A tryptophan on one of the target's helices offered the largest ring system a binder could lean on, with a proline-rich loop and several charged side chains nearby. The target was the crossover junction endodeoxyribonuclease RusA from Alphaproteobacteria, or possibly one domain of it, and the binder was a helical miniprotein of 94 residues.

Target sequence: MVARMITVDLPFPPSVNNLFRNAQKGRVKTERYAEWANVAGWMLKSQKPGRVEGKFALALVVQRKDNRKRDIGNLLKAVEDLLVEHGVIQDDSLAERIHIAWGEAPEGCRVTVGAVS

Starting binder: MSEVIKEKKEKIKKGKISKGAVFGIMFEAAKEYGVMDILRKAFLNISEGISNKELVELIKKILKSLSSKDDENAKERKELLKEALKFYEKLVKQ

Here is the predicted structure of the unmutated complex.
Amino acid sequence: MVARMITVDLPFPPSVNNLFRNAQKGRVKTERYAEWANVAGWMLKSQKPGRVEGKFALALVVQRKDNRKRDIGNLLKAVEDLLVEHGVIQDDSLAERIHIAWGEAPEGCRVTVGAVS
Amino acid sequence: MSEVIKEKKEKIKKGKISKGAVFGIMFEAAKEYGVMDILRKAFLNISEGISNKELVELIKKILKSLSSKDDENAKERKELLKEALKFYEKLVKQ
């Protein structure tokens, strides 16, 4: 179902620094990333989000879960890739605006994607 | 509807269910019956990894919270989660 705006709740995403590790034959997904993506993927599908076609704006609100220093910008990549994998957006390069903030997202993070045109 | 649940139950019995699919069943149940708080800590920490033992404990908590619910949806969710519990409890004991 094509939509002008989609909002979904997902688990707290892994940092981009923790998505891949070096292996003898190139880069492979970490077990932590693979497990998050599996859980997040099923959670995403259960929300029946539909898809946004074309250029989009994305807002990501992430729940603080501890007192550790965290680069919030590093929490975007796994979410974008999940949305592409499941067809909610067509490609990362179609993002026209991205907003990322700490805030209230008790399941981990809340992603809103809206059509630009 | 109940045919879809029967098919899912058979897949679980045969060990054809991932941790992610079990979380999906729990998420739907928790949302429908207002017990999402049981899952929130796990969702905040899923990227740290979740053991089979931790998953078993979550399934048990969801089943306990649904024990007094007797509508058809609750019965179907409990059946799926009981089968998932059997499967993952077996893995914990290995």
């Amino acid at each position: 179902m094509v939509a002008r705006m989609i909002t979904v709740d997902l688990p707290f995403p892994p940092s981009v620094n923790n998505l891949f590790r070096n292996a003898q034959k190139g880069r492979v997904k970490t077990e932590r990333y693979a497990e998050w993506a599996n859980v997040a993927g099923w959670m995403l599908k259960s929300q029946k989000p539909g898809r946004v076609e074309g250029k989009f704006a994305l807002a990501l609100v992430v729940q603080r879960k501890d007192n550790r220093k965290r680069d919030i910008g590093n929490l975007l990549k796994a979410v974008e890739d999940l949305l592409v994998e499941h067809g909610v957006i067509q490609d990362d390069s179609l993002a026209e605006r991205i907003h990322i903030a700490w805030g209230e997202a008790p399941e981990g993070c809340r992603v809103t994607v809206g059509a630009v045109s | 509807m109940s045919e879809v649940i029967k098919e899912k139950k058979e897949k679980i019995k045969k060990g054809k269910i991932s941790k992610g699919a079990v979380f999906g069943i729990m998420f739907e149940a928790a949302k429908e019956y207002g017990v999402m708080d049981i899952l929130r800590k796990a969702f905040l920490n899923i990227s740290e990894g979740i053991s089979n033992k931790e998953l078993v404990e979550l399934i048990k908590k969801i089943l306990k919270s649904l024990s007094s619910k007797d509508d058809e949806n609750a019965k179907e969710r409990k059946e799926l989660l009981k089968e998932a519990l059997k499967f993952y409890e077996k893995l914990v004991k290995q």

Every structure and outcome here came from computation, and none was measured in an assay. Each round changed the binder, always starting from the best design so far.

## Round 1: position 44

Changing leucine 44 to isoleucine raised a flag for a large predicted loss of affinity. In the binder's third helix, Leu44 had rested against the target's Gln63 and Lys65 and made a backbone hydrogen bond to that lysine. Isoleucine kept the packing but lost the bond, perhaps because branching close to the backbone shifted the helix.

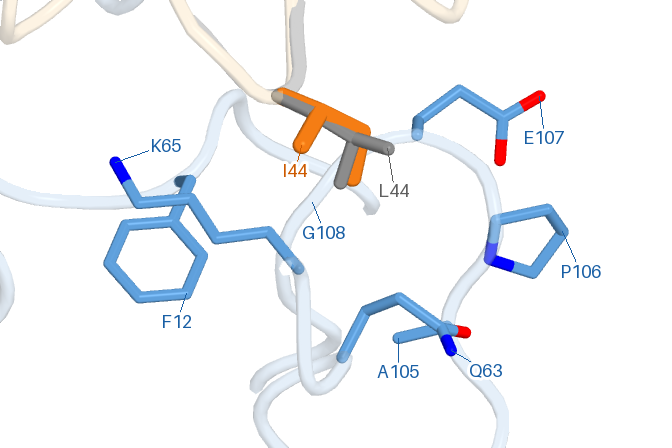
Leucine 44 to isoleucine near the target's Gln63 and Lys65, with the old side chain gray, the new one orange and target residues blue. These views use one predicted model apiece and draw its polar contacts as dashes; some don't hold up in repeat predictions, and the text doesn't count them.

## Round 2: positions 44 and 48

Against the best design so far, leucine 44 to tryptophan with glutamate 48 to asparagine likely lost heavily on predicted binding. Trp44 reached further, to the target's Phe12 and Pro106 through Gly108, while Asn48 reduced a salt bridge with the target's Lys65 to a hydrogen bond. Contacts along the binder's second helix also rearranged, suggesting that the large ring fitted only by displacing the binder.

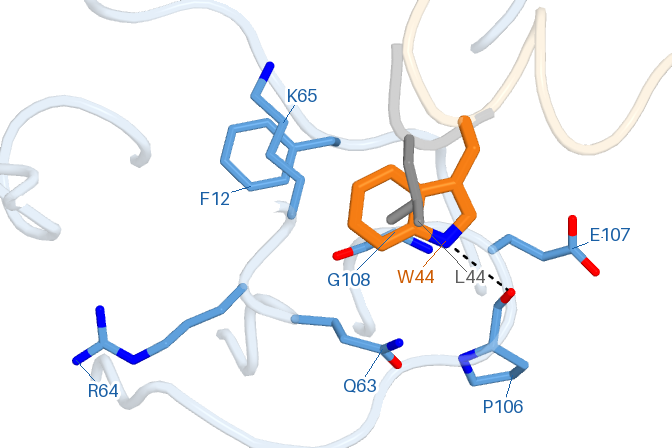
Leucine 44 to tryptophan among the target's Phe12, Gln63, Lys65 and Glu107.

## Round 3: positions 44 and 48

In a word, the prediction for leucine 44 to lysine with glutamate 48 to alanine was worse, and by a wide margin. No reliable bound structure emerged. The pair put a positive charge near the target's Lys65 and removed that lysine's acidic partner, so repulsion was a plausible cause.

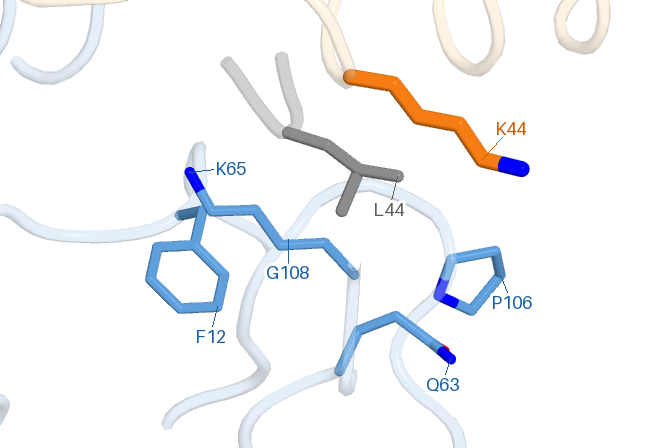
Leucine 44 to lysine, laid onto the earlier design's pose, near the target's Gln63 and Lys65.

## Round 4: position 43

Carrying phenylalanine 43 to leucine, the binder was predicted to attach more firmly, and the change was kept. Leucine preserved this third-helix position's packing against the target's Pro11, Met43 and Glu107, and its backbone hydrogen bond to Phe12. The smaller side chain may have seated more comfortably. Elsewhere, the binder's Lys31 gained a salt bridge to the target's Asp9, while its Glu48 lost the one to Lys65.

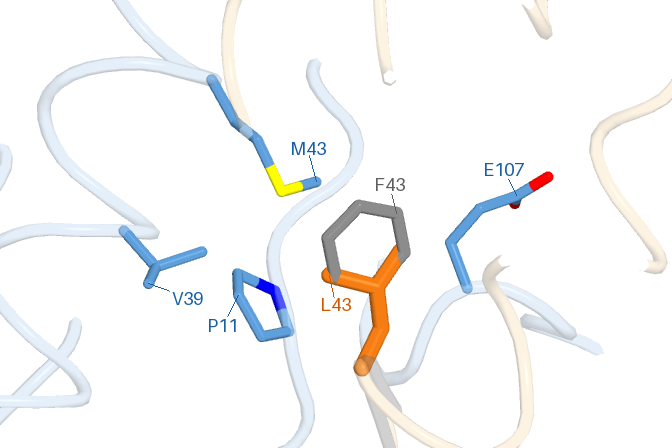
Phenylalanine 43 to leucine beside the target's Pro11, Met43 and Glu107.

## Round 5: position 47

Following serine 47 to isoleucine, modelled binding was much weaker. Serine, late in the third helix, had only grazed the target's Pro14, Arg32 and Trp36, whereas isoleucine pressed against Pro14 and Trp36. The added contact did not pay, possibly because a greasy side chain suited the charged surroundings poorly.

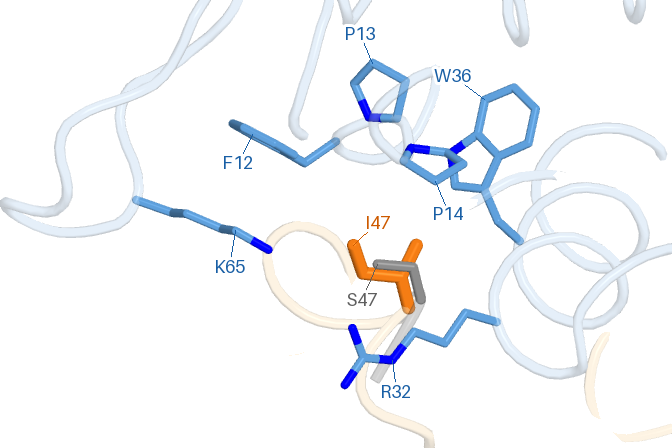
Serine 47 to isoleucine near the target's Pro14, Arg32 and Trp36.

## Round 6: positions 44 and 47

Leucine 44 to glutamate with serine 47 to tryptophan drew a flag for a steep drop in predicted affinity. The complex could not be modelled with confidence. Giving up leucine's hydrophobic contact with the target's Phe12, Gln63 and Lys65 could have been responsible, as could crowding at position 47.

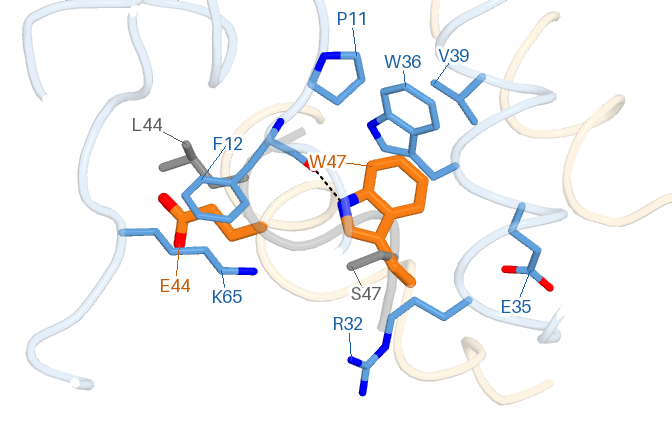
Serine 47 to tryptophan and leucine 44 to glutamate near the target's Phe12, Trp36 and Lys65.

## Round 7: positions 20 and 27

Set against the best design so far, glycine 20 to leucine with phenylalanine 27 to serine was a heavy predicted loser, with no dependable pose. Both positions lay in the second helix. Gly20 had sat close to the target's Asn38, Val39 and Trp42, where leucine may not have fitted. Serine also removed the ring that had covered the target's Met43 and Gln47.

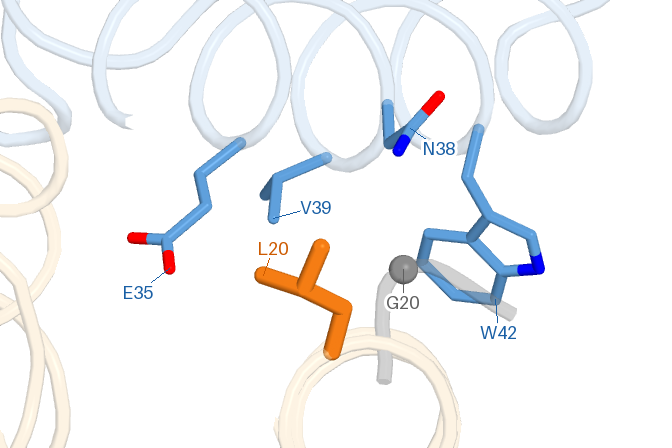
Glycine 20 to leucine facing the target's Asn38, Val39 and Trp42.

## Round 8: positions 18 and 40

The one-word forecast for serine 18 to glutamate with arginine 40 to tryptophan was worse. Glu18, in a binder loop, turned a faint contact with the target's Asn38 into a hydrogen bond. Trp40, in the third helix, packed against the target's Pro106 and Glu107 but offered only a hydrogen bond in place of arginine's salt bridge. Which change cost more was unclear.

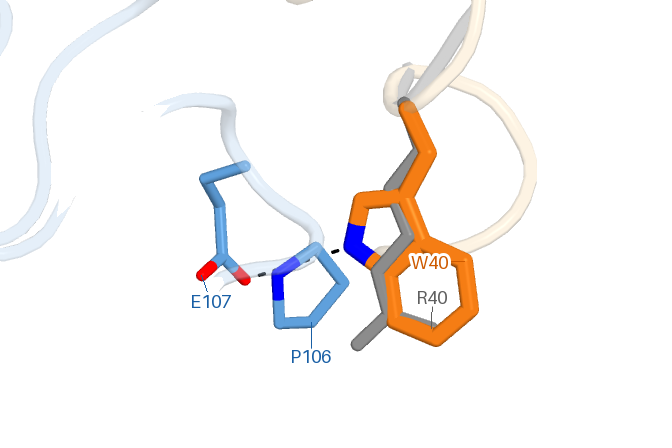
Arginine 40 to tryptophan beside the target's Pro106 and Glu107.

## Round 9: positions 19 and 20

With lysine 19 to serine and glycine 20 to tryptophan, the binder was expected to attach far less firmly. Its placement became uncertain. Lys19 had only brushed the target's Glu35 and Asn38. Both replacements for Gly20 had now accompanied large losses, hinting at little room against the target helix, though neither was tested alone.

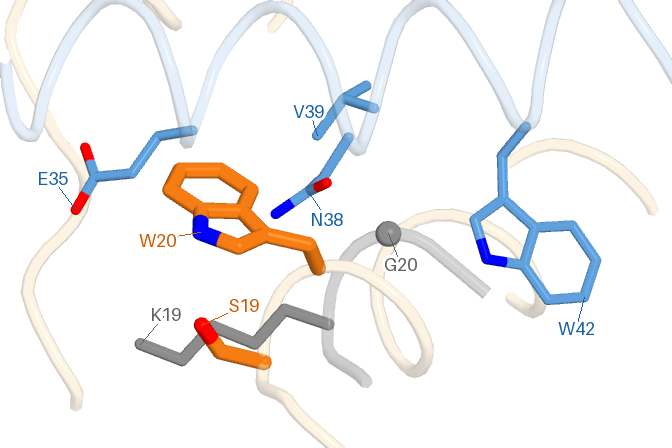
Glycine 20 to tryptophan and lysine 19 to serine near the target's Glu35, Asn38 and Trp42.

## Round 10: positions 23 and 50

After phenylalanine 23 to tyrosine and isoleucine 50 to methionine, predicted binding was about as strong as before, and neither was kept. Either ring in the second helix lay against the target's Val39, and the added hydroxyl found no partner. Position 50, in a loop, remained in only glancing contact with the target's Glu35.

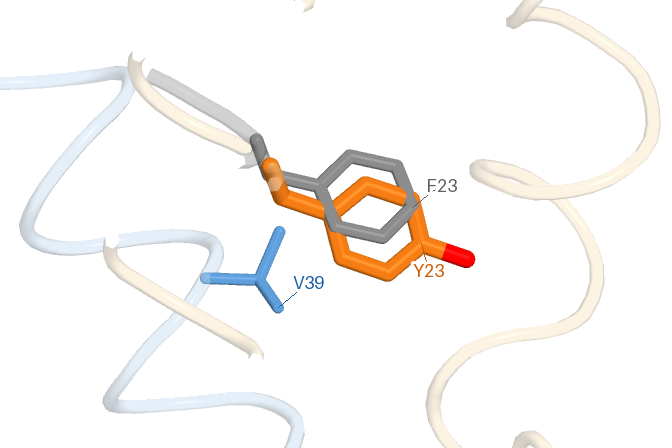
Phenylalanine 23 to tyrosine against the target's Val39.

## Round 11: positions 8 and 46

Lysine 8 to phenylalanine with isoleucine 46 to valine was flagged as a predicted affinity gain, and both were carried forward. Val46, in the third helix, retained isoleucine's contacts with the target's Pro11, Trp36 and Val39. Lys8 had made no stable contact, and Phe8 only skimmed the target's Trp42. However, the binder's Val4 and Glu7 now packed against that tryptophan, suggesting that the first helix had joined the interface.

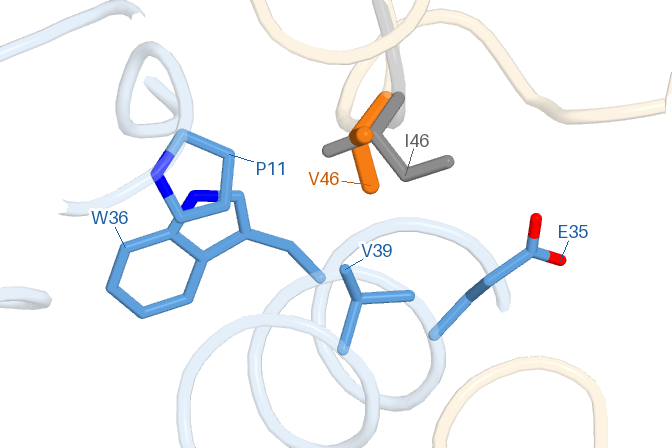
Isoleucine 46 to valine among the target's Pro11, Trp36 and Val39.

## Round 12: position 27

Compared with the best design so far, phenylalanine 27 to leucine likely lost by a long way on modelled binding. Leucine still touched the target's Met43 but no longer reached Gln47. The binder's Gly20 also lost its backbone hydrogen bond to the target's Asn38, and its Arg40 the salt bridge to Glu107. An aromatic ring here seemed to steady the wider interface.

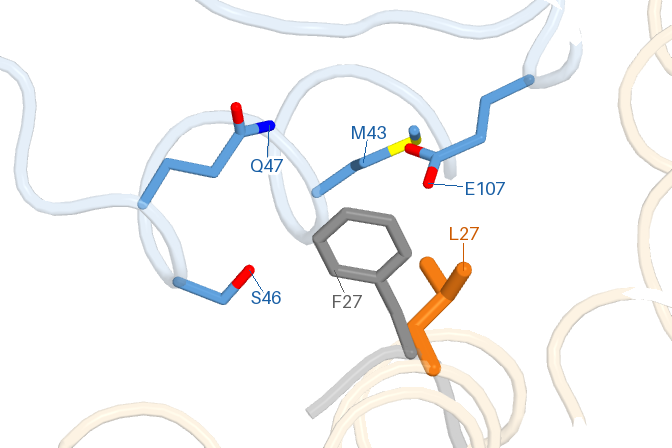
Phenylalanine 27 to leucine near the target's Met43 and Gln47.

## Round 13: positions 19 and 46

Summed up in a word, lysine 19 to arginine with valine 46 to isoleucine was predicted to be neutral, so the pair was dropped. Arginine preserved the salt bridge that Lys19 by now made with the target's Glu35, and both new side chains packed against that glutamate. Lost hydrogen bonds from the binder's Ser18 and Gly20 to the target's Asn38 may have offset this.

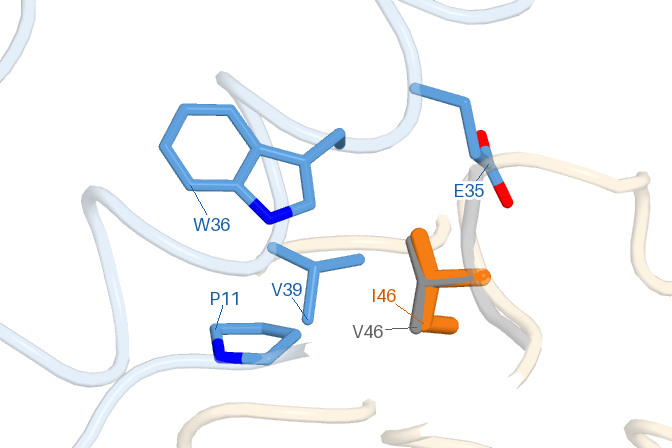
Valine 46 to isoleucine near the target's Pro11, Glu35, Trp36 and Val39.

## Round 14: positions 36 and 40

Bearing methionine 36 to aspartate and arginine 40 to glutamine, the binder was expected to hold about as firmly, and neither change was retained. Asp36, in the third helix, replaced packing against the target's Glu107 with a nearby like charge, and Gln40 traded a salt bridge for a hydrogen bond. The binder's Lys31 newly paired with Glu107, perhaps compensating.

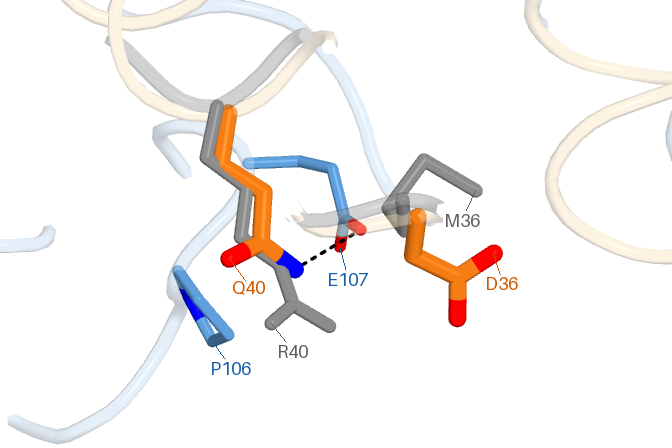
Arginine 40 to glutamine and methionine 36 to aspartate beside the target's Pro106 and Glu107.

## Round 15: positions 31 and 40

Following lysine 31 to leucine and arginine 40 to histidine, computed binding was far weaker. His40 hydrogen-bonded to the target's Glu107 much as glutamine had. Leu31, in the second helix, lost lysine's light touch on the target's Gln47 and could not supply a substitute salt bridge. Removing both positive charges near Glu107 may have been the problem.

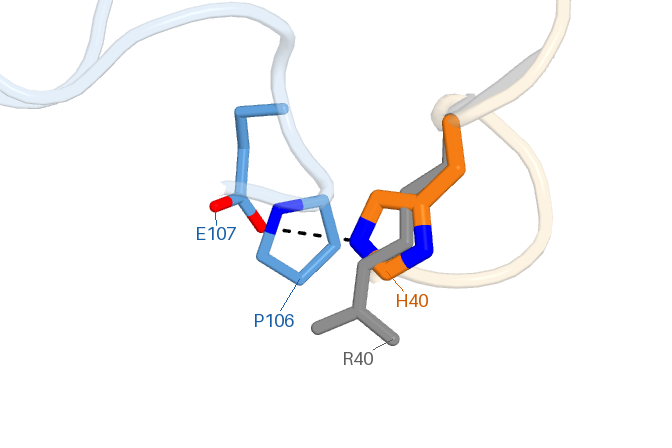
Arginine 40 to histidine beside the target's Pro106 and Glu107.

## Round 16: positions 27 and 47

The flag on phenylalanine 27 to tyrosine with serine 47 to aspartate was a predicted gain in affinity, and both were adopted. Tyr27 kept the ring against the target's Met43 and Gln47 and added a hydrogen bond to Glu107. Asp47 stayed against the target's Pro14 and formed a salt bridge with Lys65. The binder's Lys31 also took over from Arg40 as Glu107's charged partner. Either change could have driven the gain.

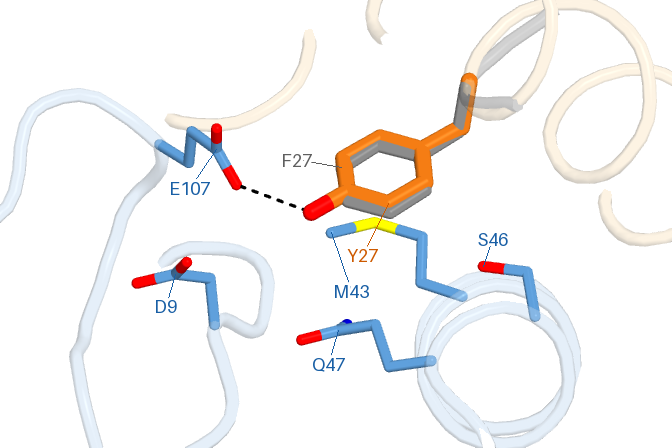
Phenylalanine 27 to tyrosine near the target's Met43, Gln47 and Glu107.

## Round 17: positions 18 and 47

Against the best design so far, serine 18 to leucine with aspartate 47 to leucine likely lost badly on predicted binding. Leu18 gave up serine's hydrogen bond to the target's Asn38. Leu47 packed against the target's Pro14, Arg32 and Trp36 but forfeited the salt bridge to Lys65. As in round 5, hydrophobic bulk at position 47 appeared to be a poor bargain.

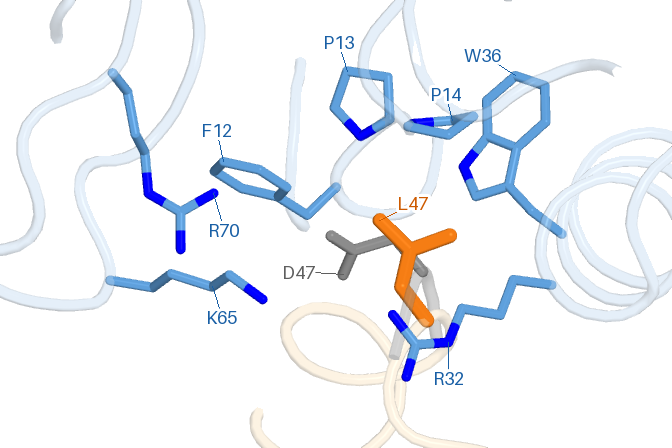
Aspartate 47 to leucine among the target's Pro14, Arg32, Trp36 and Lys65.

## Round 18: positions 46 and 72

A single word for valine 46 to isoleucine with glutamate 72 to proline, as predicted, was neutral, and neither was kept. Ile46 met the same target residues as valine: Pro11, Trp36 and Val39. Position 72, in the fifth helix, made no lasting target contact either way. This second tie for isoleucine suggested that round 11's gain owed more to Phe8.

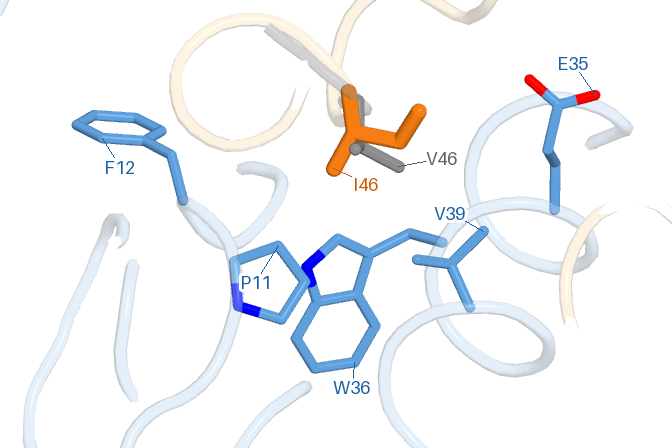
Valine 46 to isoleucine against the target's Pro11, Trp36 and Val39.

## What the predictions favored

The best design overall came from round 16 and carried Phe8, Tyr27, Leu43, Val46 and Asp47. Its interface was modelled with confidence, and its predicted binding was far better than the starting design's.

Final binder: MSEVIKEFKEKIKKGKISKGAVFGIMYEAAKEYGVMDILRKALLNVDEGISNKELVELIKKILKSLSSKDDENAKERKELLKEALKFYEKLVKQ

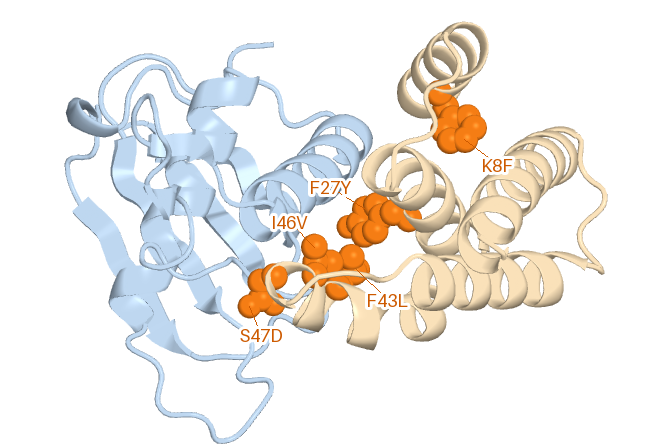
The final complex, with the target pale blue, the binder pale orange and side chains that differ from the start as orange spheres.

The predictions favored a hydrophobic center of modest side chains in the binder's third helix: leucine at 43 against the target's Pro11 and Met43, leucine at 44 against its Gln63 and Lys65, and valine or isoleucine at 46 against its Trp36 and Val39. They also favored aromatic rings at binder positions 23 and 27 and, less certainly, phenylalanine at 8, which accompanied the first helix's approach to the target's Trp42.

Around that center, the preferred designs matched the target's polar groups. The binder's Ser18 and Gly20 bonded to Asn38, its Lys19 paired with Glu35, its Tyr27 and Lys31 met Glu107, and its Asp47 paired with Lys65.

The models argued against replacing Leu44, losing the ring at 27 or putting hydrophobic bulk at 47. On the weaker evidence of paired changes, they also discouraged bulky residues at 20 and removing the positive charges at both 31 and 40.